# Designing an antibody Fv against a DUF4314 domain-containing protein

The target was a DUF4314 domain-containing protein from Betaproteobacteria.

Target sequence: MSKTARITGQVEYREGDGPGLPIRPGLVEYEESDEDVTVSWEDGDYRGSAAMPRSEWQRFLSSRDIELLD

Starting Fv, numbered sequentially along each chain: VH: QVQLVQSGAEVKKPGASVKVSCKASGYTFTDGAINWVRQAPGQGLEWMGWIKPYDGKTNYAQKVQGRVTMTADTSTSTAYMDLRSLRSDDTAVYYCARLVVSDDDDDDEFTVVWGQGTTVTVSS VL: DIVMTQTPLSLSVTPGQPASISCKSSQSGLKFFGESLLYWYLQKPGQPPQLLIYEASNRASGVPDRFSGSGSGTDFTLKISRVEAEDVGIYYCMQYDSLTDTFGQGTKVEIK

All structures and outcomes below are computed predictions, and none has been checked by experiment.

## CDR-L1 and the loops facing target Q10, S63 and R64

The predicted verdict on VL F33Y was unchanged binding relative to the starting design, which served as the template. In CDR-L1, F33 made a backbone hydrogen bond to target E32 and lay against target E32, E35, V37 and R54. Tyrosine kept that bond and most of the packing, exchanged E35 for S33, and added hydrogen bonds to the backbone of target S33 and D36. These brought no net gain, perhaps because they only repaid the cost of stripping water from the hydroxyl group. The template kept its phenylalanine.

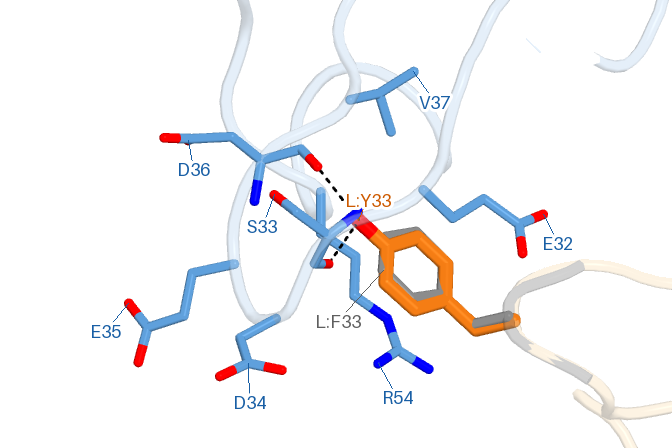
VL F33Y beside target E32 through V37 and R54, with the old side chain in gray, the new one in orange and target residues in blue. In every panel, a dashed line is a polar contact in that particular model; the description keeps to bonds found in a majority of the models.

What the VH A33N mutant did to predicted binding, relative to the template, was reduce it. The methyl group of this CDR-H1 alanine had rested on target S63, at the end of a helix. With asparagine, the complex could not be modelled reliably, so no new contacts could be assigned. A plausible inference is that the space was too tight for a larger, polar side chain.

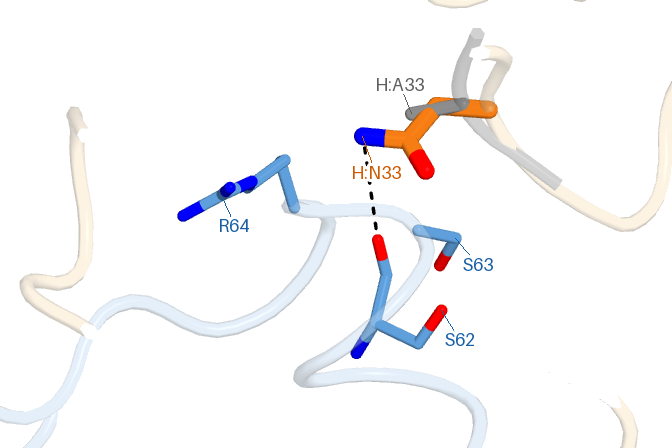
VH A33N with target S62, S63 and R64.

When VL T100R was made in CDR-L3, predicted binding stayed put. Threonine only grazed target R64, and arginine did the same. A positive charge near another arginine might seem unfavorable, but this position was apparently too peripheral for it to matter. The change was not retained.

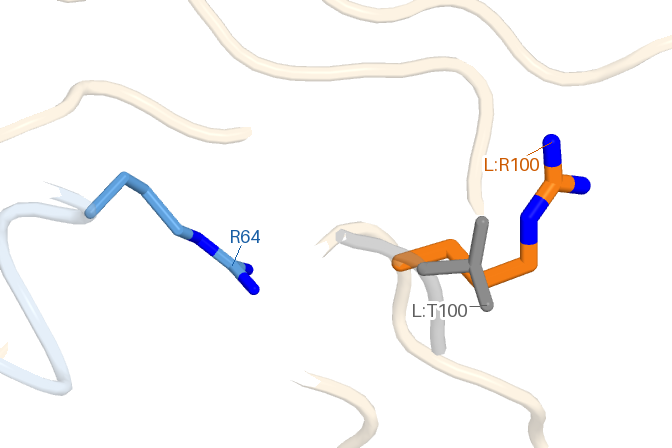
VL T100R near target R64.

There was reason to expect that VH Y54T made binding neither stronger nor weaker. The CDR-H2 tyrosine had leaned on Q10 in a target loop, whereas the shorter threonine found no lasting partner. Elsewhere, VH D103 lost its hydrogen bond and packing with target S55. That these losses were tolerated suggested that neither contact contributed much, and the template stayed as it was.

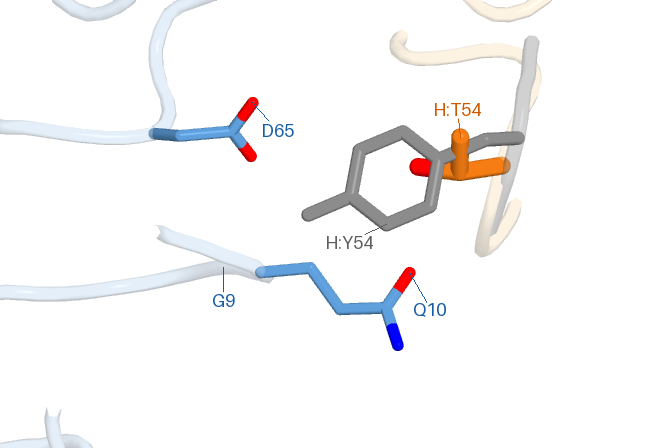
VH Y54T with target G9, Q10 and D65.

## The target's E32–V37 turn and the acidic stretch of CDR-H3

For VL F33M, the computed verdict was greatly reduced binding. Phenylalanine had spread across target E32, E35, V37 and R54, but the methionine mutant gave no trustworthy model of the complex. Methionine is hydrophobic and fairly large, so those properties alone seemed insufficient. Since tyrosine had been tolerated, the site probably needed a flat, rigid ring, which can cover a valine and the aliphatic stems of charged side chains together.

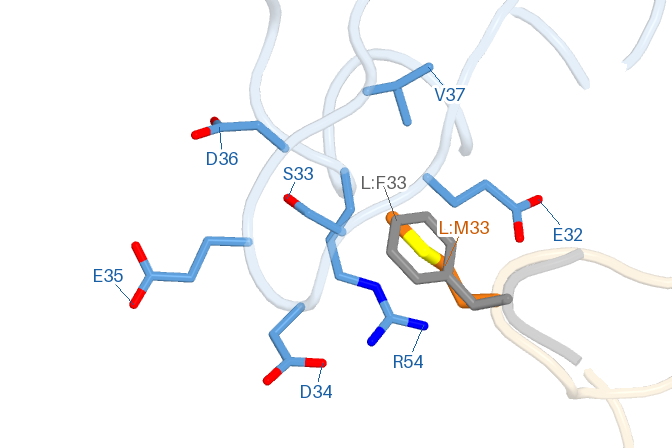
VL F33M with target E32 through V37 and R54.

The VH D108N mutant did essentially nothing to predicted binding. The change removed one negative charge from the aspartate-rich stretch of CDR-H3 while preserving the side chain's shape. Neither aspartate nor asparagine touched the target consistently in this comparison, which fitted the neutral result. Aspartate remained in the template.

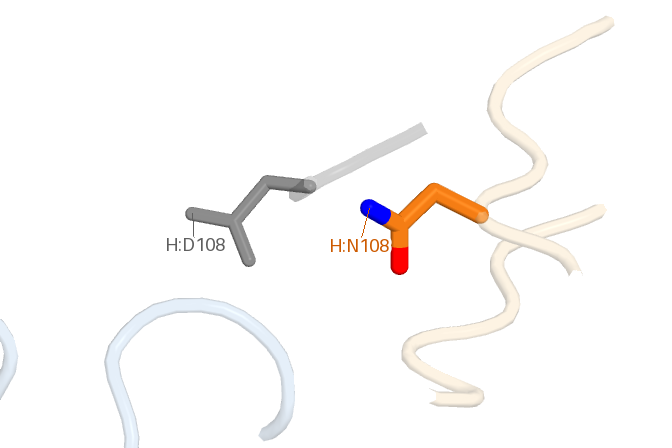
VH D108N, with the old binder laid onto the new pose and no target residue close enough to be drawn.

With VL F33R in the binder, predicted binding went down sharply. The phenylalanine's packing and its backbone bond to target E32 gave way to a complex that could not be placed with confidence. The acidic run of target E32, D34, E35 and D36 might look inviting for arginine, but target R54 bordered the same site. Opposite charges nearby evidently did not make up for the missing ring.

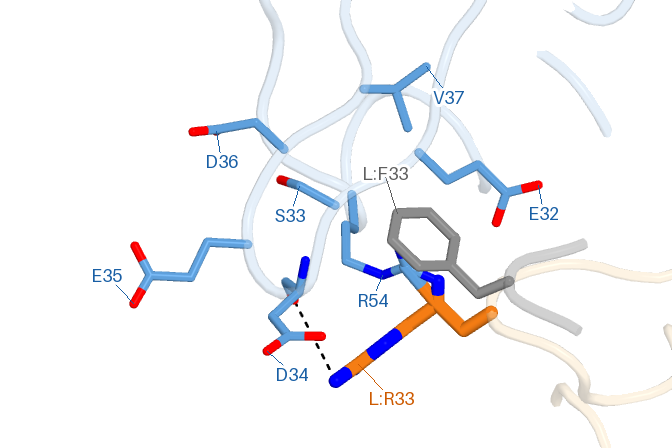
VL F33R with target E32 through V37 and R54.

There was reason to expect that VL F33D made binding much weaker. Again, no dependable arrangement of the complex emerged. Aspartate was probably too short to cover target V37 and R54 as phenylalanine had, and it would have brought a negative charge to an already acidic turn. Neutral, positive and negative replacements had now all fared poorly, so loss of the aromatic ring was the simplest shared explanation. None was carried forward.

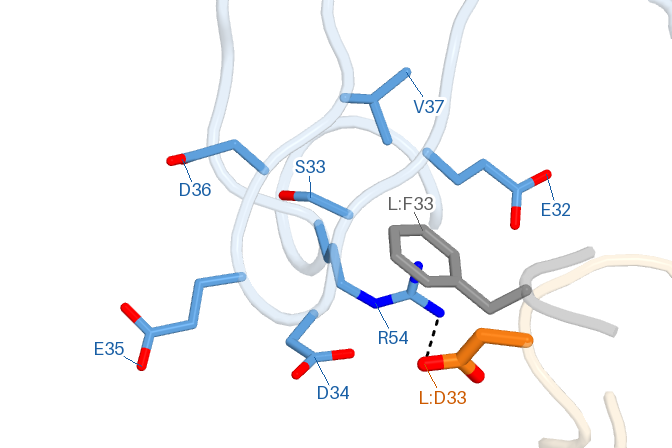
VL F33D with target E32 through V37 and R54.

## The face of the target helix

The modelled verdict on VL F32Y was reduced binding. This CDR-L1 phenylalanine sat against target V37 and the helix residues R54, W57, Q58 and L61. Tyrosine kept the helix contacts and added a hydrogen bond to the backbone of R54, but no longer packed on V37. The hydroxyl may have been costly to accommodate in this largely nonpolar niche, despite finding a partner. The same substitution that had been neutral one residue along was therefore unfavorable here.

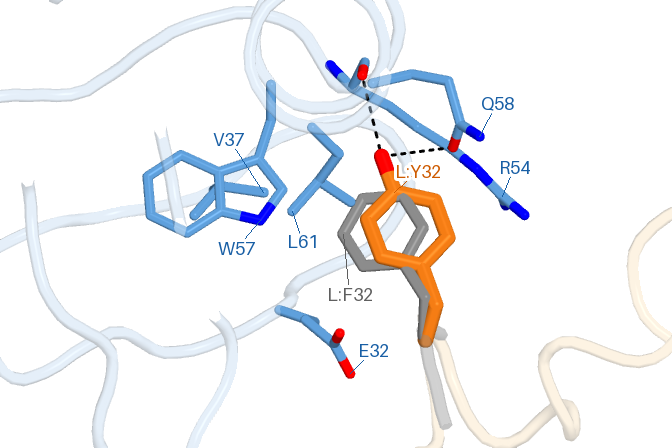
VL F32Y with target E32, V37, R54, W57, Q58 and L61.

What the VL Y96E mutant did to predicted binding was reduce it severely. In CDR-L3, Y96 hydrogen-bonded to the backbone of target L61 and packed against target R64. The glutamate mutant yielded no reliable binding geometry. Although glutamate can pair with arginine, R64 already had a salt bridge to VL D101. The shorter acid probably could replace neither the ring's surface nor the hydroxyl's ability to donate a hydrogen bond, and tyrosine was kept.

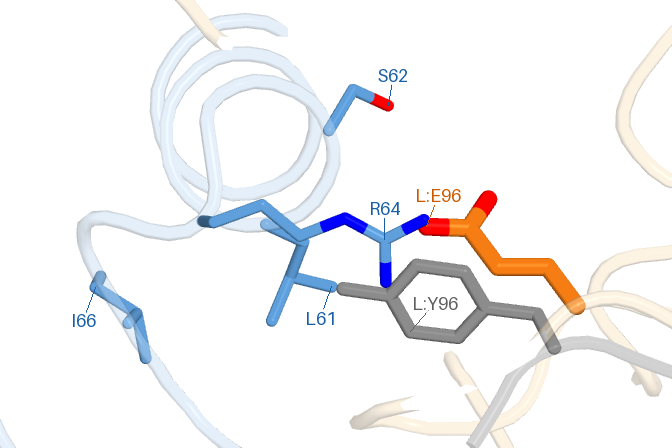
VL Y96E with target L61, S62, R64 and I66.

When VL F32L was introduced, predicted binding held about level. Leucine retained contact with target W57 and Q58 but gave up V37, R54 and L61. The neighboring VL F33 gained packing on target D34 and D36, while VL K31 lost its backbone hydrogen bond to target K3. Position 32 thus seemed able to accept a smaller nonpolar side chain. Because leucine also lost V37, the tyrosine result was more plausibly due to the hydroxyl than to that missing contact. The template was not altered.

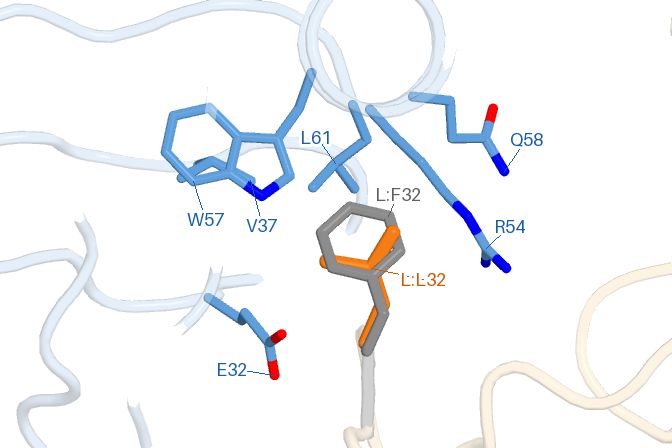
VL F32L with target E32, V37, R54, W57, Q58 and L61.

There was reason to expect that VH F110V left binding about as strong as before. The CDR-H3 phenylalanine had packed against target Q58, which valine scarcely reached, and VH D103 also lost its packing on target S55. A large ring at this position appeared to be dispensable, but removing it offered no advantage, so F110 stayed.

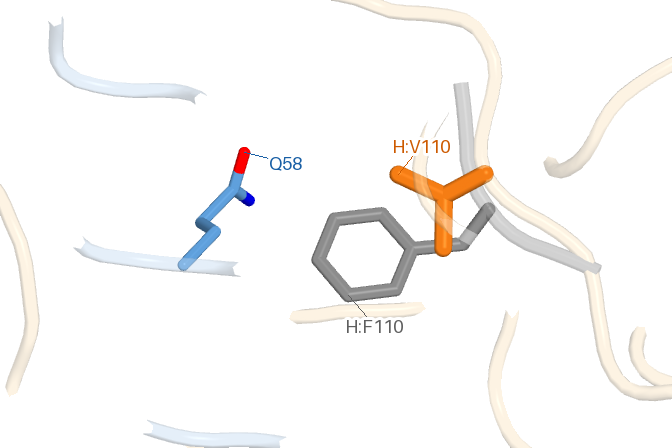
VH F110V beside target Q58.

## The loops around target T8 and R64, and the adjoining helix

The predicted verdict on VH K52R was greatly improved binding. The CDR-H2 lysine had packed on target S63 and R64, hydrogen-bonded to the R64 backbone and formed a salt bridge with target D65. Arginine preserved both polar interactions and added hydrogen bonds to the backbone and side chain of target T8. The packing at this position was lost, as was that of VL Y96 on R64.

Arginine's planar guanidinium group can donate hydrogen bonds in several directions over a wider span than lysine's amino group. The gain probably came from engaging two separate target loops while keeping the charge pair. This mutant became the template.

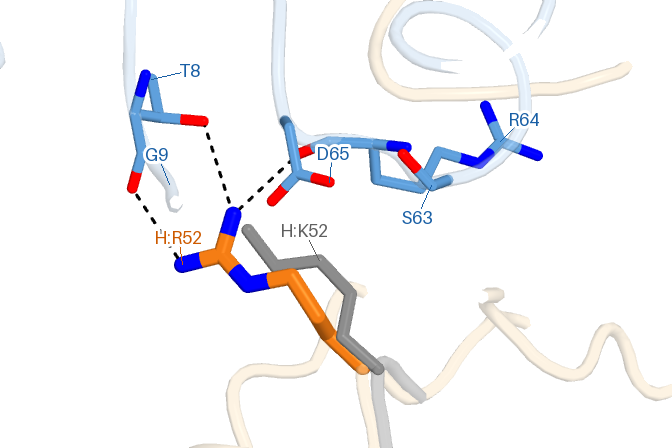
VH K52R with target T8, G9, S63, R64 and D65.

On the template carrying VH R52, the VL T100R mutant did essentially nothing to predicted binding. Like threonine, the arginine made only glancing contact with target R64. Nearby, VL Y96 regained its packing on R64, and VL F32 picked up target L61 while losing V37. These shifts brought no net benefit, and the change was set aside.

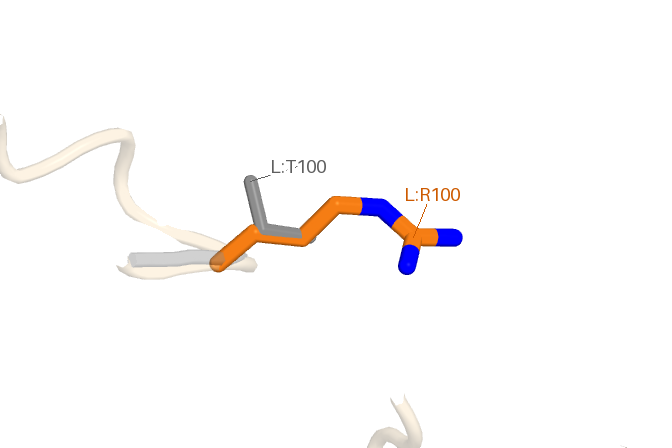
VL T100R, with no target residue close enough to be drawn.

When VH F110Y was made, predicted binding again stayed put. Tyrosine lay against target Q58 just as phenylalanine had, and its hydroxyl found no partner on the target. Together with the valine mutant, this suggested a permissive position where neither size nor an extra polar group counted for much. Phenylalanine was retained.

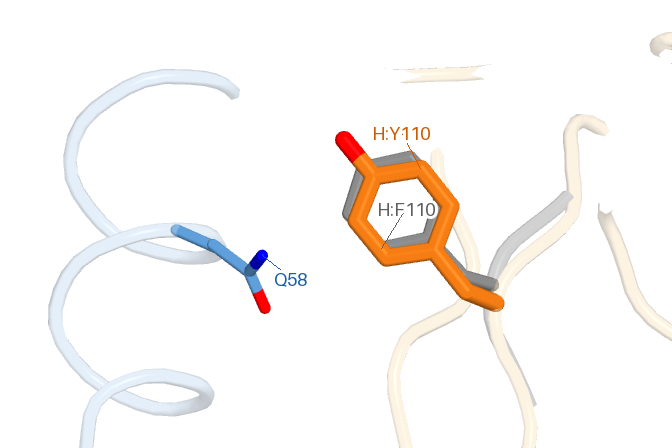
VH F110Y beside target Q58.

There was reason to expect that VH L99A made binding stronger. This CDR-H3 leucine had packed on target S62, which alanine hardly touched, so the direct contact did not explain the gain. Elsewhere, VH V101 came to rest on target R59, VL F32 on target L61 and VL Y96 on target R64. The VL K31 backbone bond to target K3 and the VL F32 contact with V37 were lost.

One interpretation is that trimming the leucine let the loops settle more comfortably against the helix. The same VL F32 and Y96 shifts had appeared with the neutral VL T100R change, which left the new V101 contact and relief of crowding as the likelier causes. The alanine was carried into the template alongside VH R52.

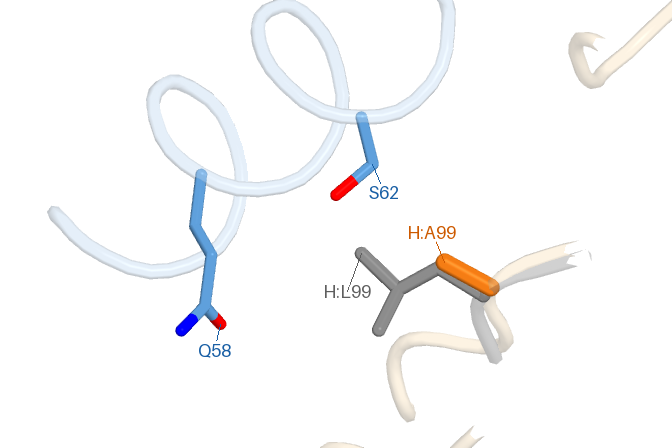
VH L99A with target Q58 and S62.

Against this updated template, the computed verdict on VL T100R was unchanged binding. Both the old and new side chains merely brushed target R64. VH V101 gained a contact with target Q58, without an evident effect on the outcome. The change had been neutral in each background, and threonine remained.

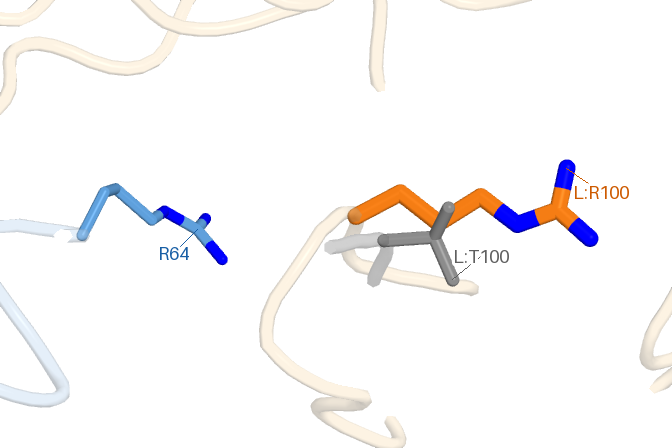
VL T100R near target R64.

## What the target wants from a binder

The best design carried VH K52R and VH L99A, with VL unchanged. It was predicted to bind far better than the starting Fv, and its interface was modelled with confidence.

Final Fv: VH: QVQLVQSGAEVKKPGASVKVSCKASGYTFTDGAINWVRQAPGQGLEWMGWIRPYDGKTNYAQKVQGRVTMTADTSTSTAYMDLRSLRSDDTAVYYCARAVVSDDDDDDEFTVVWGQGTTVTVSS VL: DIVMTQTPLSLSVTPGQPASISCKSSQSGLKFFGESLLYWYLQKPGQPPQLLIYEASNRASGVPDRFSGSGSGTDFTLKISRVEAEDVGIYYCMQYDSLTDTFGQGTKVEIK

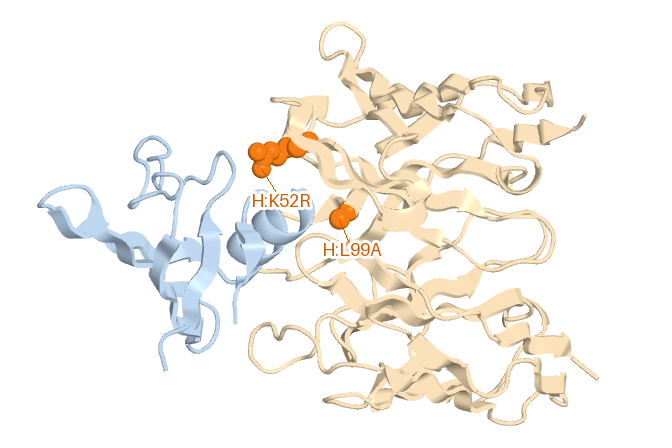
The whole final complex, with the target in pale blue, the binder in pale orange and the side chains that differ from the start as orange spheres.

The predictions favored an aromatic ring, phenylalanine or tyrosine, at VL 33 to cover the target's E32–V37 turn and R54. Beside it, VL 32 needed a nonpolar side chain, phenylalanine or leucine, against target W57 and Q58. Tyrosine was favored at VL 96, where it reached both the L61 backbone and R64 of the target. Target R64 was also held by VH N35, VH W50, VL S98 and VL D101, although these positions were never varied.

On the VH side, the predictions favored arginine at position 52 to link target T8 with R64 and D65. They also favored alanine at positions 33 and 99, where the end of the target helix around S62 and S63 seemed to leave little room. VH 54, 108 and 110 and VL 100 tolerated the changes tried without benefiting from them.

The changes to avoid, according to these models, were a nonaromatic residue at VL 33, tyrosine at VL 32, glutamate at VL 96 and asparagine at VH 33. A nearby opposite charge did not justify removing a well-packed ring, and an added hydrogen bond did not by itself predict tighter binding.